Engineer: The target is 8-oxo-dGTP diphosphatase from Moraxellaceae: MSVISVVAAVIKHDDKYLCAQRKRSKFEYLSYKFEFPGGKVESNETHEQALHREILEELDAHIEIVSILKKIEHQYPDFKVHITFYRCSIYEKESIKKVEHNNLSWLTKQELHELDWAEADIPIIRLL

The starting antibody Fv, numbered sequentially along each chain, is: VH: QVQLQESGPGLVKPSQTLSLTCSFSGFPFNTLSVGVGWIRQPSGKGLEWLAYIKVNDEKHYNPSLKSRLTISKDTSKNQVSLKITSVTAADTAVYFCARLHNNIILYWGQGTLVTVSS VL: DIQMTQSTSSLSASVGDRVTITCRASQRVSFMLAWYQQKPGKAVKLLIYYIRRLFSGVPSRFSGSGSGTDYTLTISSLQQEDFATYFCQQGLGDPITFGQGTKLEIK

In silico complex, binder last:
Amino acid sequence: MSVISVVAAVIKHDDKYLCAQRKRSKFEYLSYKFEFPGGKVESNETHEQALHREILEELDAHIEIVSILKKIEHQYPDFKVHITFYRCSIYEKESIKKVEHNNLSWLTKQELHELDWAEADIPIIRLL
Amino acid sequence: QVQLQESGPGLVKPSQTLSLTCSFSGFPFNTLSVGVGWIRQPSGKGLEWLAYIKVNDEKHYNPSLKSRLTISKDTSKNQVSLKITSVTAADTAVYFCARLHNNIILYWGQGTLVTVSS
Amino acid sequence: DIQMTQSTSSLSASVGDRVTITCRASQRVSFMLAWYQQKPGKAVKLLIYYIRRLFSGVPSRFSGSGSGTDYTLTISSLQQEDFATYFCQQGLGDPITFGQGTKLEIK
Repeated sequence: MSVISVVAAVIKHDDKYLCAQRKRSKFEYLSYKFEFPGGKVESNETHEQALHREILEELDAHIEIVSILKKIEHQYPDFKVHITFYRCSIYEKESIKKVEHNNLSWLTKQELHELDWAEADIPIIRLL
Repeated sequence: QVQLQESGPGLVKPSQTLSLTCSFSGFPFNTLSVGVGWIRQPSGKGLEWLAYIKVNDEKHYNPSLKSRLTISKDTSKNQVSLKITSVTAADTAVYFCARLHNNIILYWGQGTLVTVSS
Repeated sequence: DIQMTQSTSSLSASVGDRVTITCRASQRVSFMLAWYQQKPGKAVKLLIYYIRRLFSGVPSRFSGSGSGTDYTLTISSLQQEDFATYFCQQGLGDPITFGQGTKLEIK
């Protein structure tokens, strides 16, 4: 069973959080689920470099990585994931573009609980 | 609004320790993405990165100079300092303080000339 | 170390010309490529970061591009204030490294 190292950005602006809906996935438990944007760490980069790269690729955006929020280990049916979640801010909220996701939404802390989150992301909601 | 101001000795004798201080304002130094550091430029020559420090005290040094460099910070004063030991004439340069984001230099100070001469 | 090479040390051009300045990395640097402008007596300025992104306050006549290990800075219509030395920089690895610089002289 493979283990995947992932970084994710909890982007906050004006007391709202950026939530990204995944597109259709071959893994039904991830298909159309909401997540904090991010991706896999590649072999020749640090976690912070991976996060900056993924956010540039997925959102065409420049973020500020503030701090580590939480490290999560989660076992999905087909793979295990180690996710490092970072608290992030953004300089220009309007610069964000939907490049790889089905939908992007800015939601308040209270509104987060109404979304259908990917299971590994659920513990993060309670920390915000 | 971003300001970076270098302070240094102007003249240093060979074999002594060169000490530089950068006083900065106009940006928070409280996130993992931000670094403050030093680049130098000998007269008529290219740019050489020396070091930077992050808020969590993570330090990055140019490997070719690491044995002679010490970078430190005083976050309460918004200051970052660099020491270079055992200086020679080759260390004569303009020294720039720099504000970095993800290894890209966003803002540079005006620079301060340091001359190493007997 | 990742070496950055600017093979042209100086260029002469006239106001209104399109100018390109090139930079080659000794290996791929991902998105971690920036361009800087240095004028005598002035602070160094960031122009372009992440290969192609224009820094705040930089005129739109400046642009960046690149593929593989080859990167370019373009000035679409040269102005008198653009005479300066231009440096490329990679930020993927430590040490951070710069090209040797290309001095742009206006005729």

Where do they meet?

Analyst: Heavy Thr31, Leu32 and Ser33 lie along the target strand spanning Glu64 to Ser67. Heavy Lys54 and Asn102 and light Phe31 meet the helix carrying target Glu48, His52 and Leu56, while light CDR2 faces target Asp60 and His62. All structures and binding changes here are computed, not measured in a lab. Each mutant is compared with the template, the best design so far.

Engineer: Does the heavy Ser33→Tyr mutant lose affinity?

Analyst: Yes, predicted affinity falls sharply. Serine hydrogen-bonds to the backbone of target Ile65 through both its backbone and its hydroxyl. Tyrosine yields no reliable docking, perhaps because its ring cannot fit so near the strand.

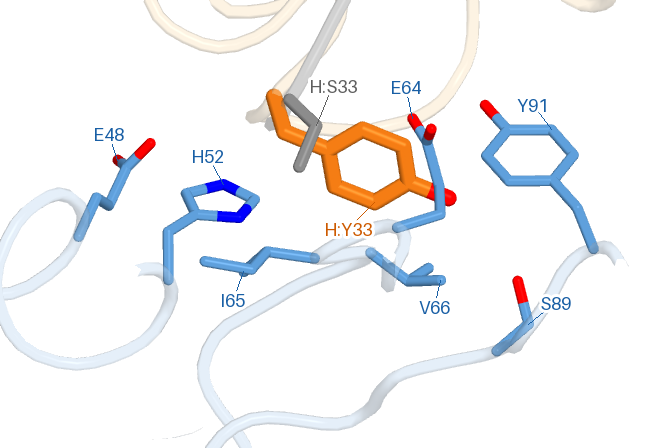
Heavy Ser33→Tyr overlaid on the template's pose near target Ile65, with the old side chain gray, the new orange and target residues blue. In every panel, a dashed line is a polar contact in that particular model; the text follows the consensus of the predictions, so the two can differ.

Engineer: Say what light Phe31→Tyr does to the interaction.

Analyst: It tightens the modelled interaction, and this mutant becomes the template. Phenylalanine rests against target Arg53, Leu56 and Glu57. Tyrosine keeps the first two and hydrogen-bonds to the backbone of target Gln49, so its hydroxyl probably anchors the ring on the helix.

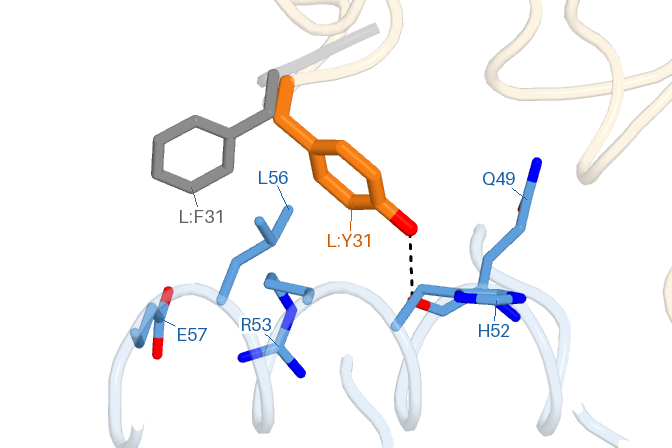
Light Phe31→Tyr beside target Gln49, Arg53 and Leu56.

Engineer: So if I introduce light Ser30→Val + light Tyr49→Asn, does binding go down?

Analyst: Yes, predicted binding drops steeply. The serine only grazes target Arg53, whereas the tyrosine lies against target His62. The mutant cannot be placed with confidence. Losing the ring is a plausible cause, but neither replacement is isolated.

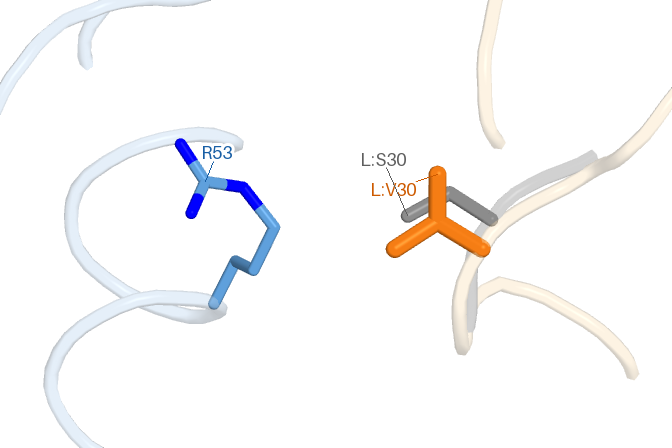
Light Ser30→Val overlaid on the template's pose near target Arg53.

Engineer: Is heavy Lys54→Leu + heavy Asn102→Asp harmful or helpful?

Analyst: Very harmful, by prediction. Lysine forms a salt bridge with target Glu48, and asparagine touches target His52. No dependable complex emerges for the mutant. Removing a positive charge and adding a negative one may both suit this acidic site poorly.

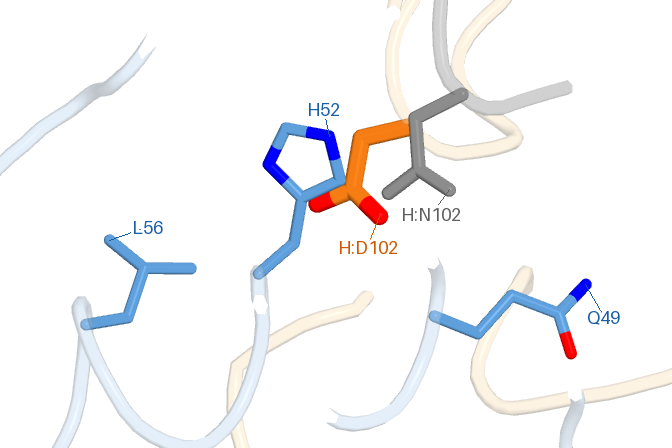
Heavy Asn102→Asp near target Gln49, His52 and Leu56.

Engineer: Does light Tyr50→Leu cost affinity?

Analyst: Yes, a large loss is expected. Tyrosine spans target Leu56 and His62, while leucine reaches only Leu56. Light Tyr31 also loses its hold on target Gln49 and Arg53. New contacts, including a hydrogen bond from heavy Asn102 to target His52, apparently cannot compensate.

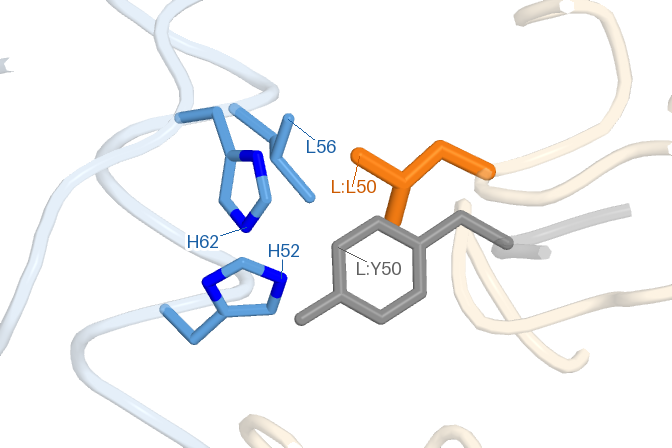
Light Tyr50→Leu beside target Leu56 and His62.

Engineer: Say what light Arg53→His + light Leu92→Gln does.

Analyst: Nothing notable; the predicted interaction holds, and the template stays. Histidine still touches target His62 but gives up arginine's hydrogen bond there and its salt bridge to target Asp60. Glutamine replaces leucine's glancing contacts with hydrogen bonds to target Asn44 and Gln49, possibly offsetting that loss.

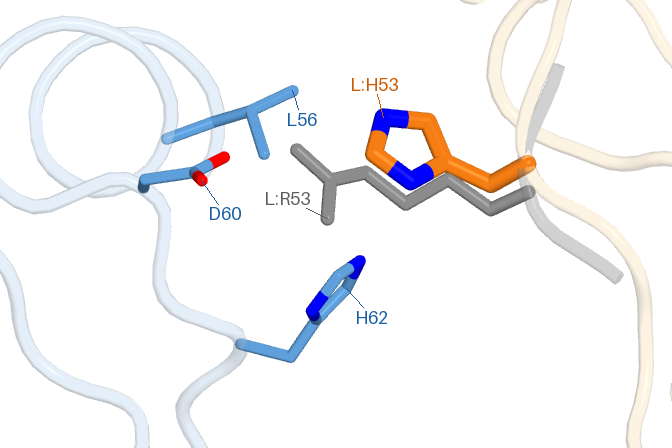
Light Arg53→His near target Asp60 and His62.

Engineer: If I introduce heavy Thr31→Met + light Gly91→Asn, does binding go down?

Analyst: Yes, computed binding drops. Methionine keeps threonine's packing against target Glu64 and Val66 but lacks its hydrogen bond to Glu64. Asparagine loses glycine's backbone bond to target Gln49. Contacts with target His62 also thin out, although heavy Arg99 gains a salt bridge to Glu64. Either replacement could be responsible.

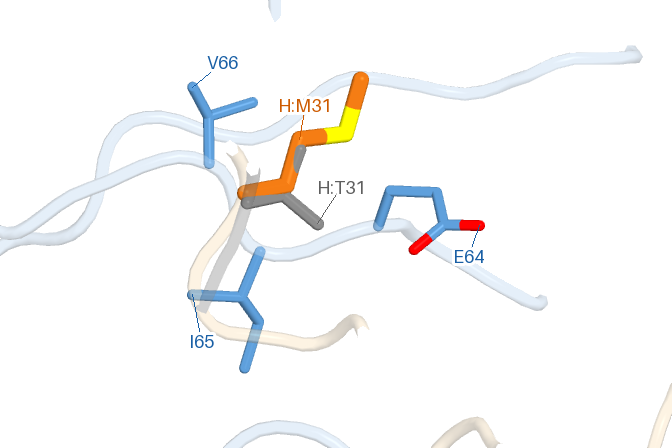
Heavy Thr31→Met beside target Glu64 and Val66.

Engineer: Is light Tyr49→His + light Gly93→Thr harmful or helpful?

Analyst: Strongly harmful in the prediction. The smaller ring keeps little of tyrosine's contact with target His62, and threonine, like glycine, only skims the target. Farther off, heavy Leu32 loses its backbone bond to target Val66 and its contact with target Tyr86, suggesting a wider shift.

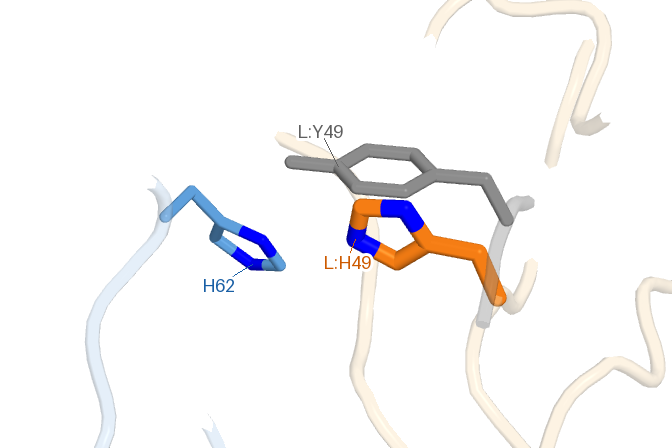
Light Tyr49→His beside target His62.

Engineer: Does the heavy Leu32→Glu mutant lose affinity?

Analyst: Yes, much of its predicted affinity. Leucine pairs backbones with target Ile65 and Val66 and nestles against them, Ser67 and Tyr86. Glutamate leaves the docking uncertain, probably because burying a charge on this largely nonpolar patch is costly.

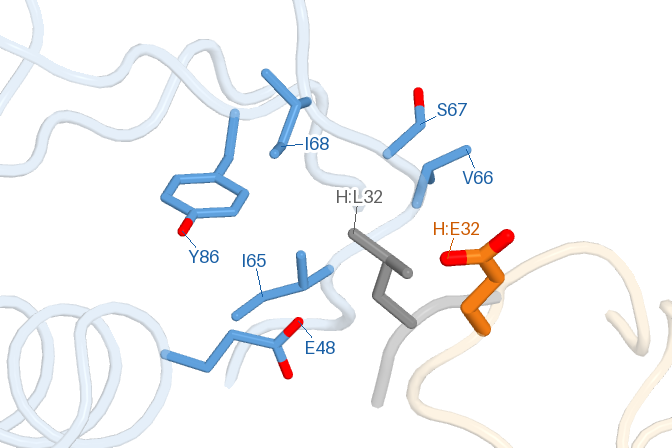
Heavy Leu32→Glu among target Ile65, Val66 and Tyr86.

Engineer: Say what heavy Ser33→Lys + light Arg52→Leu does.

Analyst: It greatly loosens the modelled interaction, leaving no trustworthy arrangement. The arginine merely brushes target Asp60, whereas the serine bonds to target Ile65. Crowding by the long lysine is therefore the likelier explanation, though unproven.

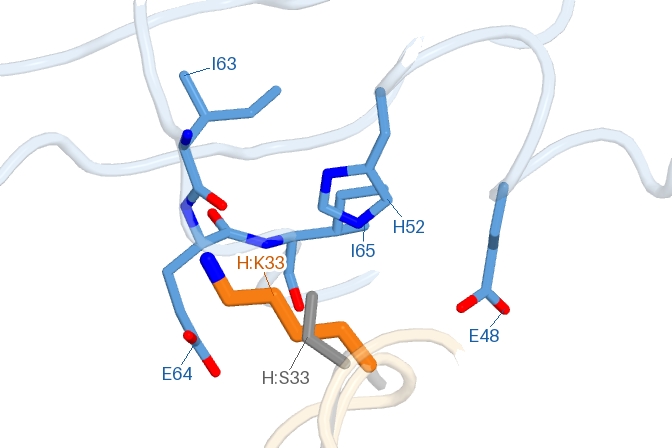
Heavy Ser33→Lys overlaid on the template's pose near target His52 and Ile65.

Engineer: With heavy Leu32→Phe + light Arg53→Asn, does binding go down?

Analyst: Yes, predicted binding plunges, and the mutant's placement is unresolved. Phenylalanine may be too bulky for leucine's seat by target Tyr86, and neutral asparagine cannot reproduce arginine's salt bridge to target Asp60.

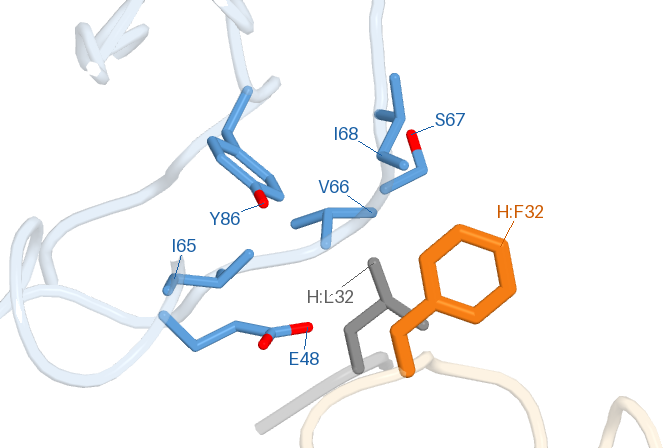
Heavy Leu32→Phe near target Val66, Ser67 and Tyr86.

Engineer: Is heavy Lys54→Ser + heavy His101→Phe harmful or helpful?

Analyst: It is predicted to be very harmful. Lysine pairs with target Glu48 and histidine hydrogen-bonds to target Glu64. Neither new side chain offers the same chemistry, but without a reliable structure or separate mutants, the blame cannot be divided.

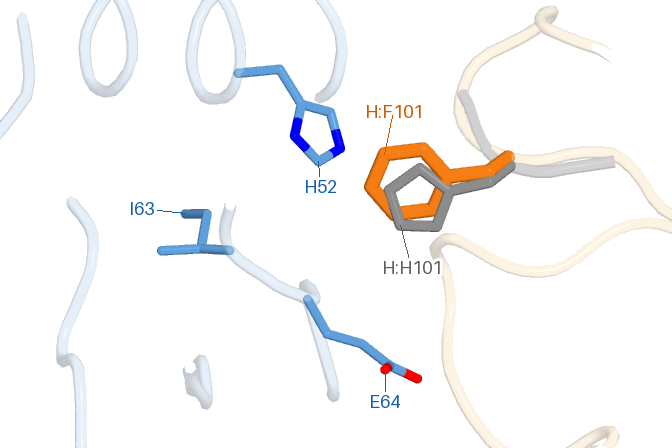
Heavy His101→Phe near target His52 and Glu64.

Engineer: Does the heavy Gly35→Arg + light Arg53→Lys mutant lose affinity?

Analyst: Yes, a loss is predicted. Where glycine has no steady contact, arginine adds a salt bridge to target Glu48. Lysine preserves the bridge to target Asp60 but loses the contacts with target His62, so charge pairing alone seems insufficient.

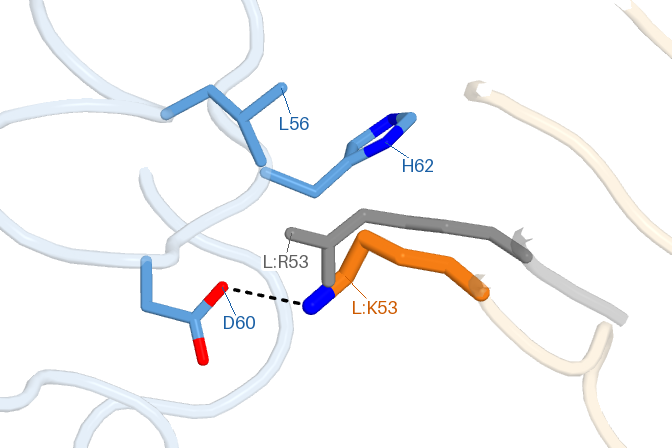
Light Arg53→Lys near target Asp60 and His62.

Engineer: Say what heavy His101→Phe + light Met32→Leu does.

Analyst: It tightens the predicted interaction, and both replacements enter the template. Phenylalanine trades histidine's bond to target Glu64 for packing against target His52, and leucine settles onto target Gln49, which methionine scarcely reaches. Light Arg53 loses its hydrogen bond to target His62. Closer packing by either replacement may explain the gain. Since phenylalanine is tolerated here, heavy Lys54→Ser looks the likelier culprit in the earlier pairing.

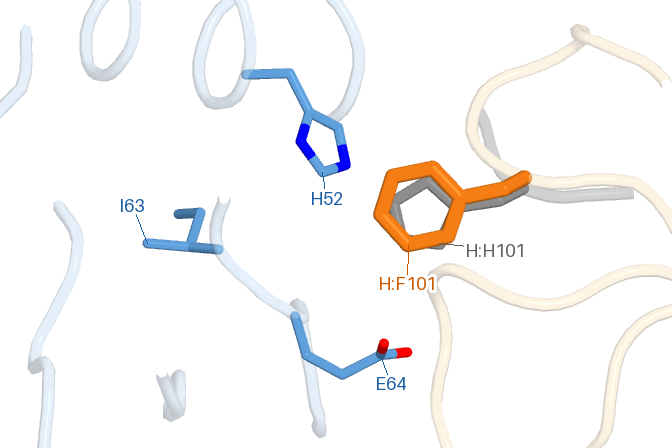
Heavy His101→Phe beside target His52, Ile63 and Glu64.

Engineer: So if I introduce heavy Ser33→Glu + light Gly91→Ala, does binding go down?

Analyst: Yes, modelled binding drops a long way. Alanine retains the backbone bond to target Gln49. Glutamate still contacts target Ile65, but loses serine's backbone pairing and presses against target Glu64, where like charges may repel. The bridge from heavy Lys54 to target Glu48 also disappears.

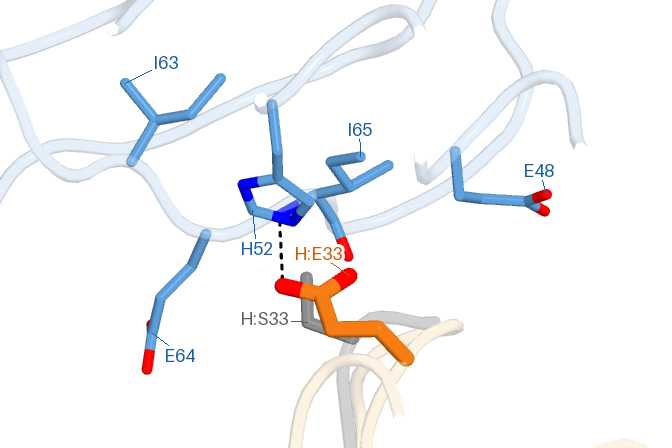
Heavy Ser33→Glu near target Glu48, Glu64 and Ile65.

Engineer: Is heavy Leu106→Asp + light Arg53→Tyr harmful or helpful?

Analyst: Helpful, by prediction, and the template takes both. Tyrosine exchanges the salt bridge to target Asp60 for a hydrogen bond, stays against target His62 and adds packing with target Leu56. Heavy Ser33 and light Tyr31 gain contacts with target His52, and heavy Phe101 with target Glu64. Neither residue at heavy 106 steadily touches the target, so contacts cannot explain any contribution it makes.

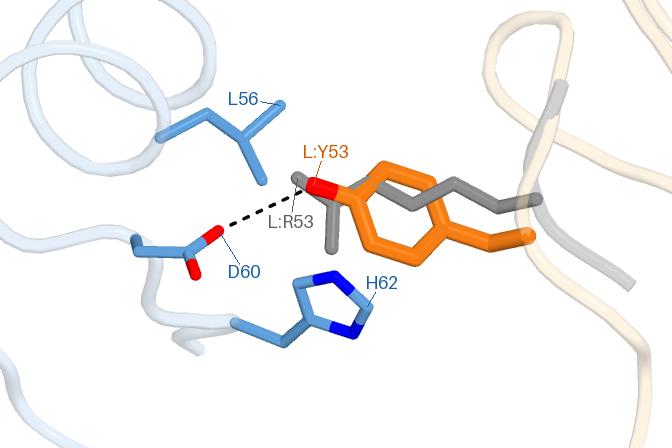
Light Arg53→Tyr beside target Leu56, Asp60 and His62.

Engineer: Does the heavy Leu32→Ile + light Tyr53→His mutant lose affinity?

Analyst: Yes, predicted affinity is far lower. Isoleucine keeps leucine's contacts and also reaches target Glu48. Histidine loses tyrosine's bond to target Asp60 and only grazes target Leu56 and His62. That points toward the smaller ring, although isoleucine's branching could matter too.

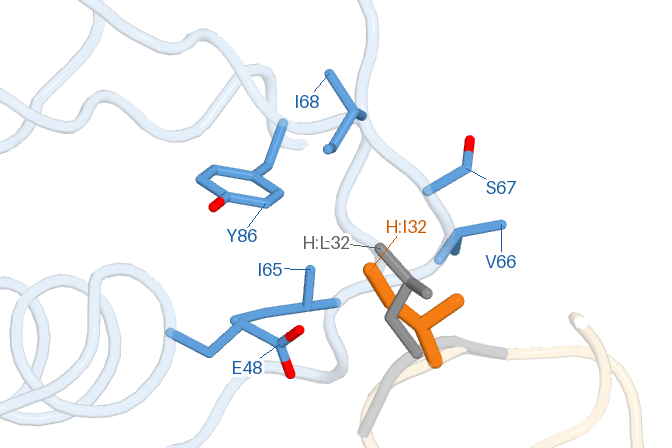
Heavy Leu32→Ile among target Glu48, Ile65 and Tyr86.

Engineer: Which design is best overall?

Analyst: The template carrying heavy His101→Phe + heavy Leu106→Asp + light Phe31→Tyr + light Met32→Leu + light Arg53→Tyr. Its interface is confidently modelled, and it is predicted to bind far better than the start: VH: QVQLQESGPGLVKPSQTLSLTCSFSGFPFNTLSVGVGWIRQPSGKGLEWLAYIKVNDEKHYNPSLKSRLTISKDTSKNQVSLKITSVTAADTAVYFCARLFNNIIDYWGQGTLVTVSS VL: DIQMTQSTSSLSASVGDRVTITCRASQRVSYLLAWYQQKPGKAVKLLIYYIRYLFSGVPSRFSGSGSGTDYTLTISSLQQEDFATYFCQQGLGDPITFGQGTKLEIK

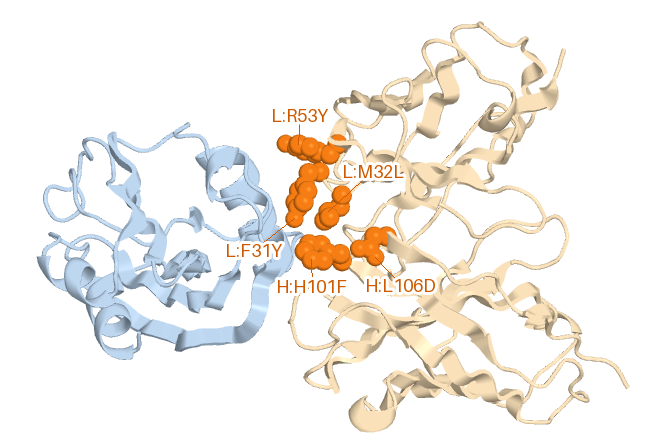
The whole final complex, with the target pale blue, the binder pale orange and side chains that differ from the start as orange spheres.

Engineer: What does this target want from a binder?

Analyst: Along the target strand, the predictions favor backbone pairing, with a hydrogen-bonding threonine at heavy 31, leucine at heavy 32 and a small serine at heavy 33. On the helix, they favor positive heavy Lys54 opposite target Glu48, tyrosine's ring and hydroxyl at light 31, and nonpolar heavy Phe101 together with light Leu32. Around target Leu56, Asp60 and His62, they favor tyrosines at light 49, 50 and 53, the last seen only alongside heavy Asp106.

They argue against bulk or charge at heavy 33, charge at heavy 32, removing heavy Lys54 and shrinking those tyrosines, though several of these cautions rest on paired replacements.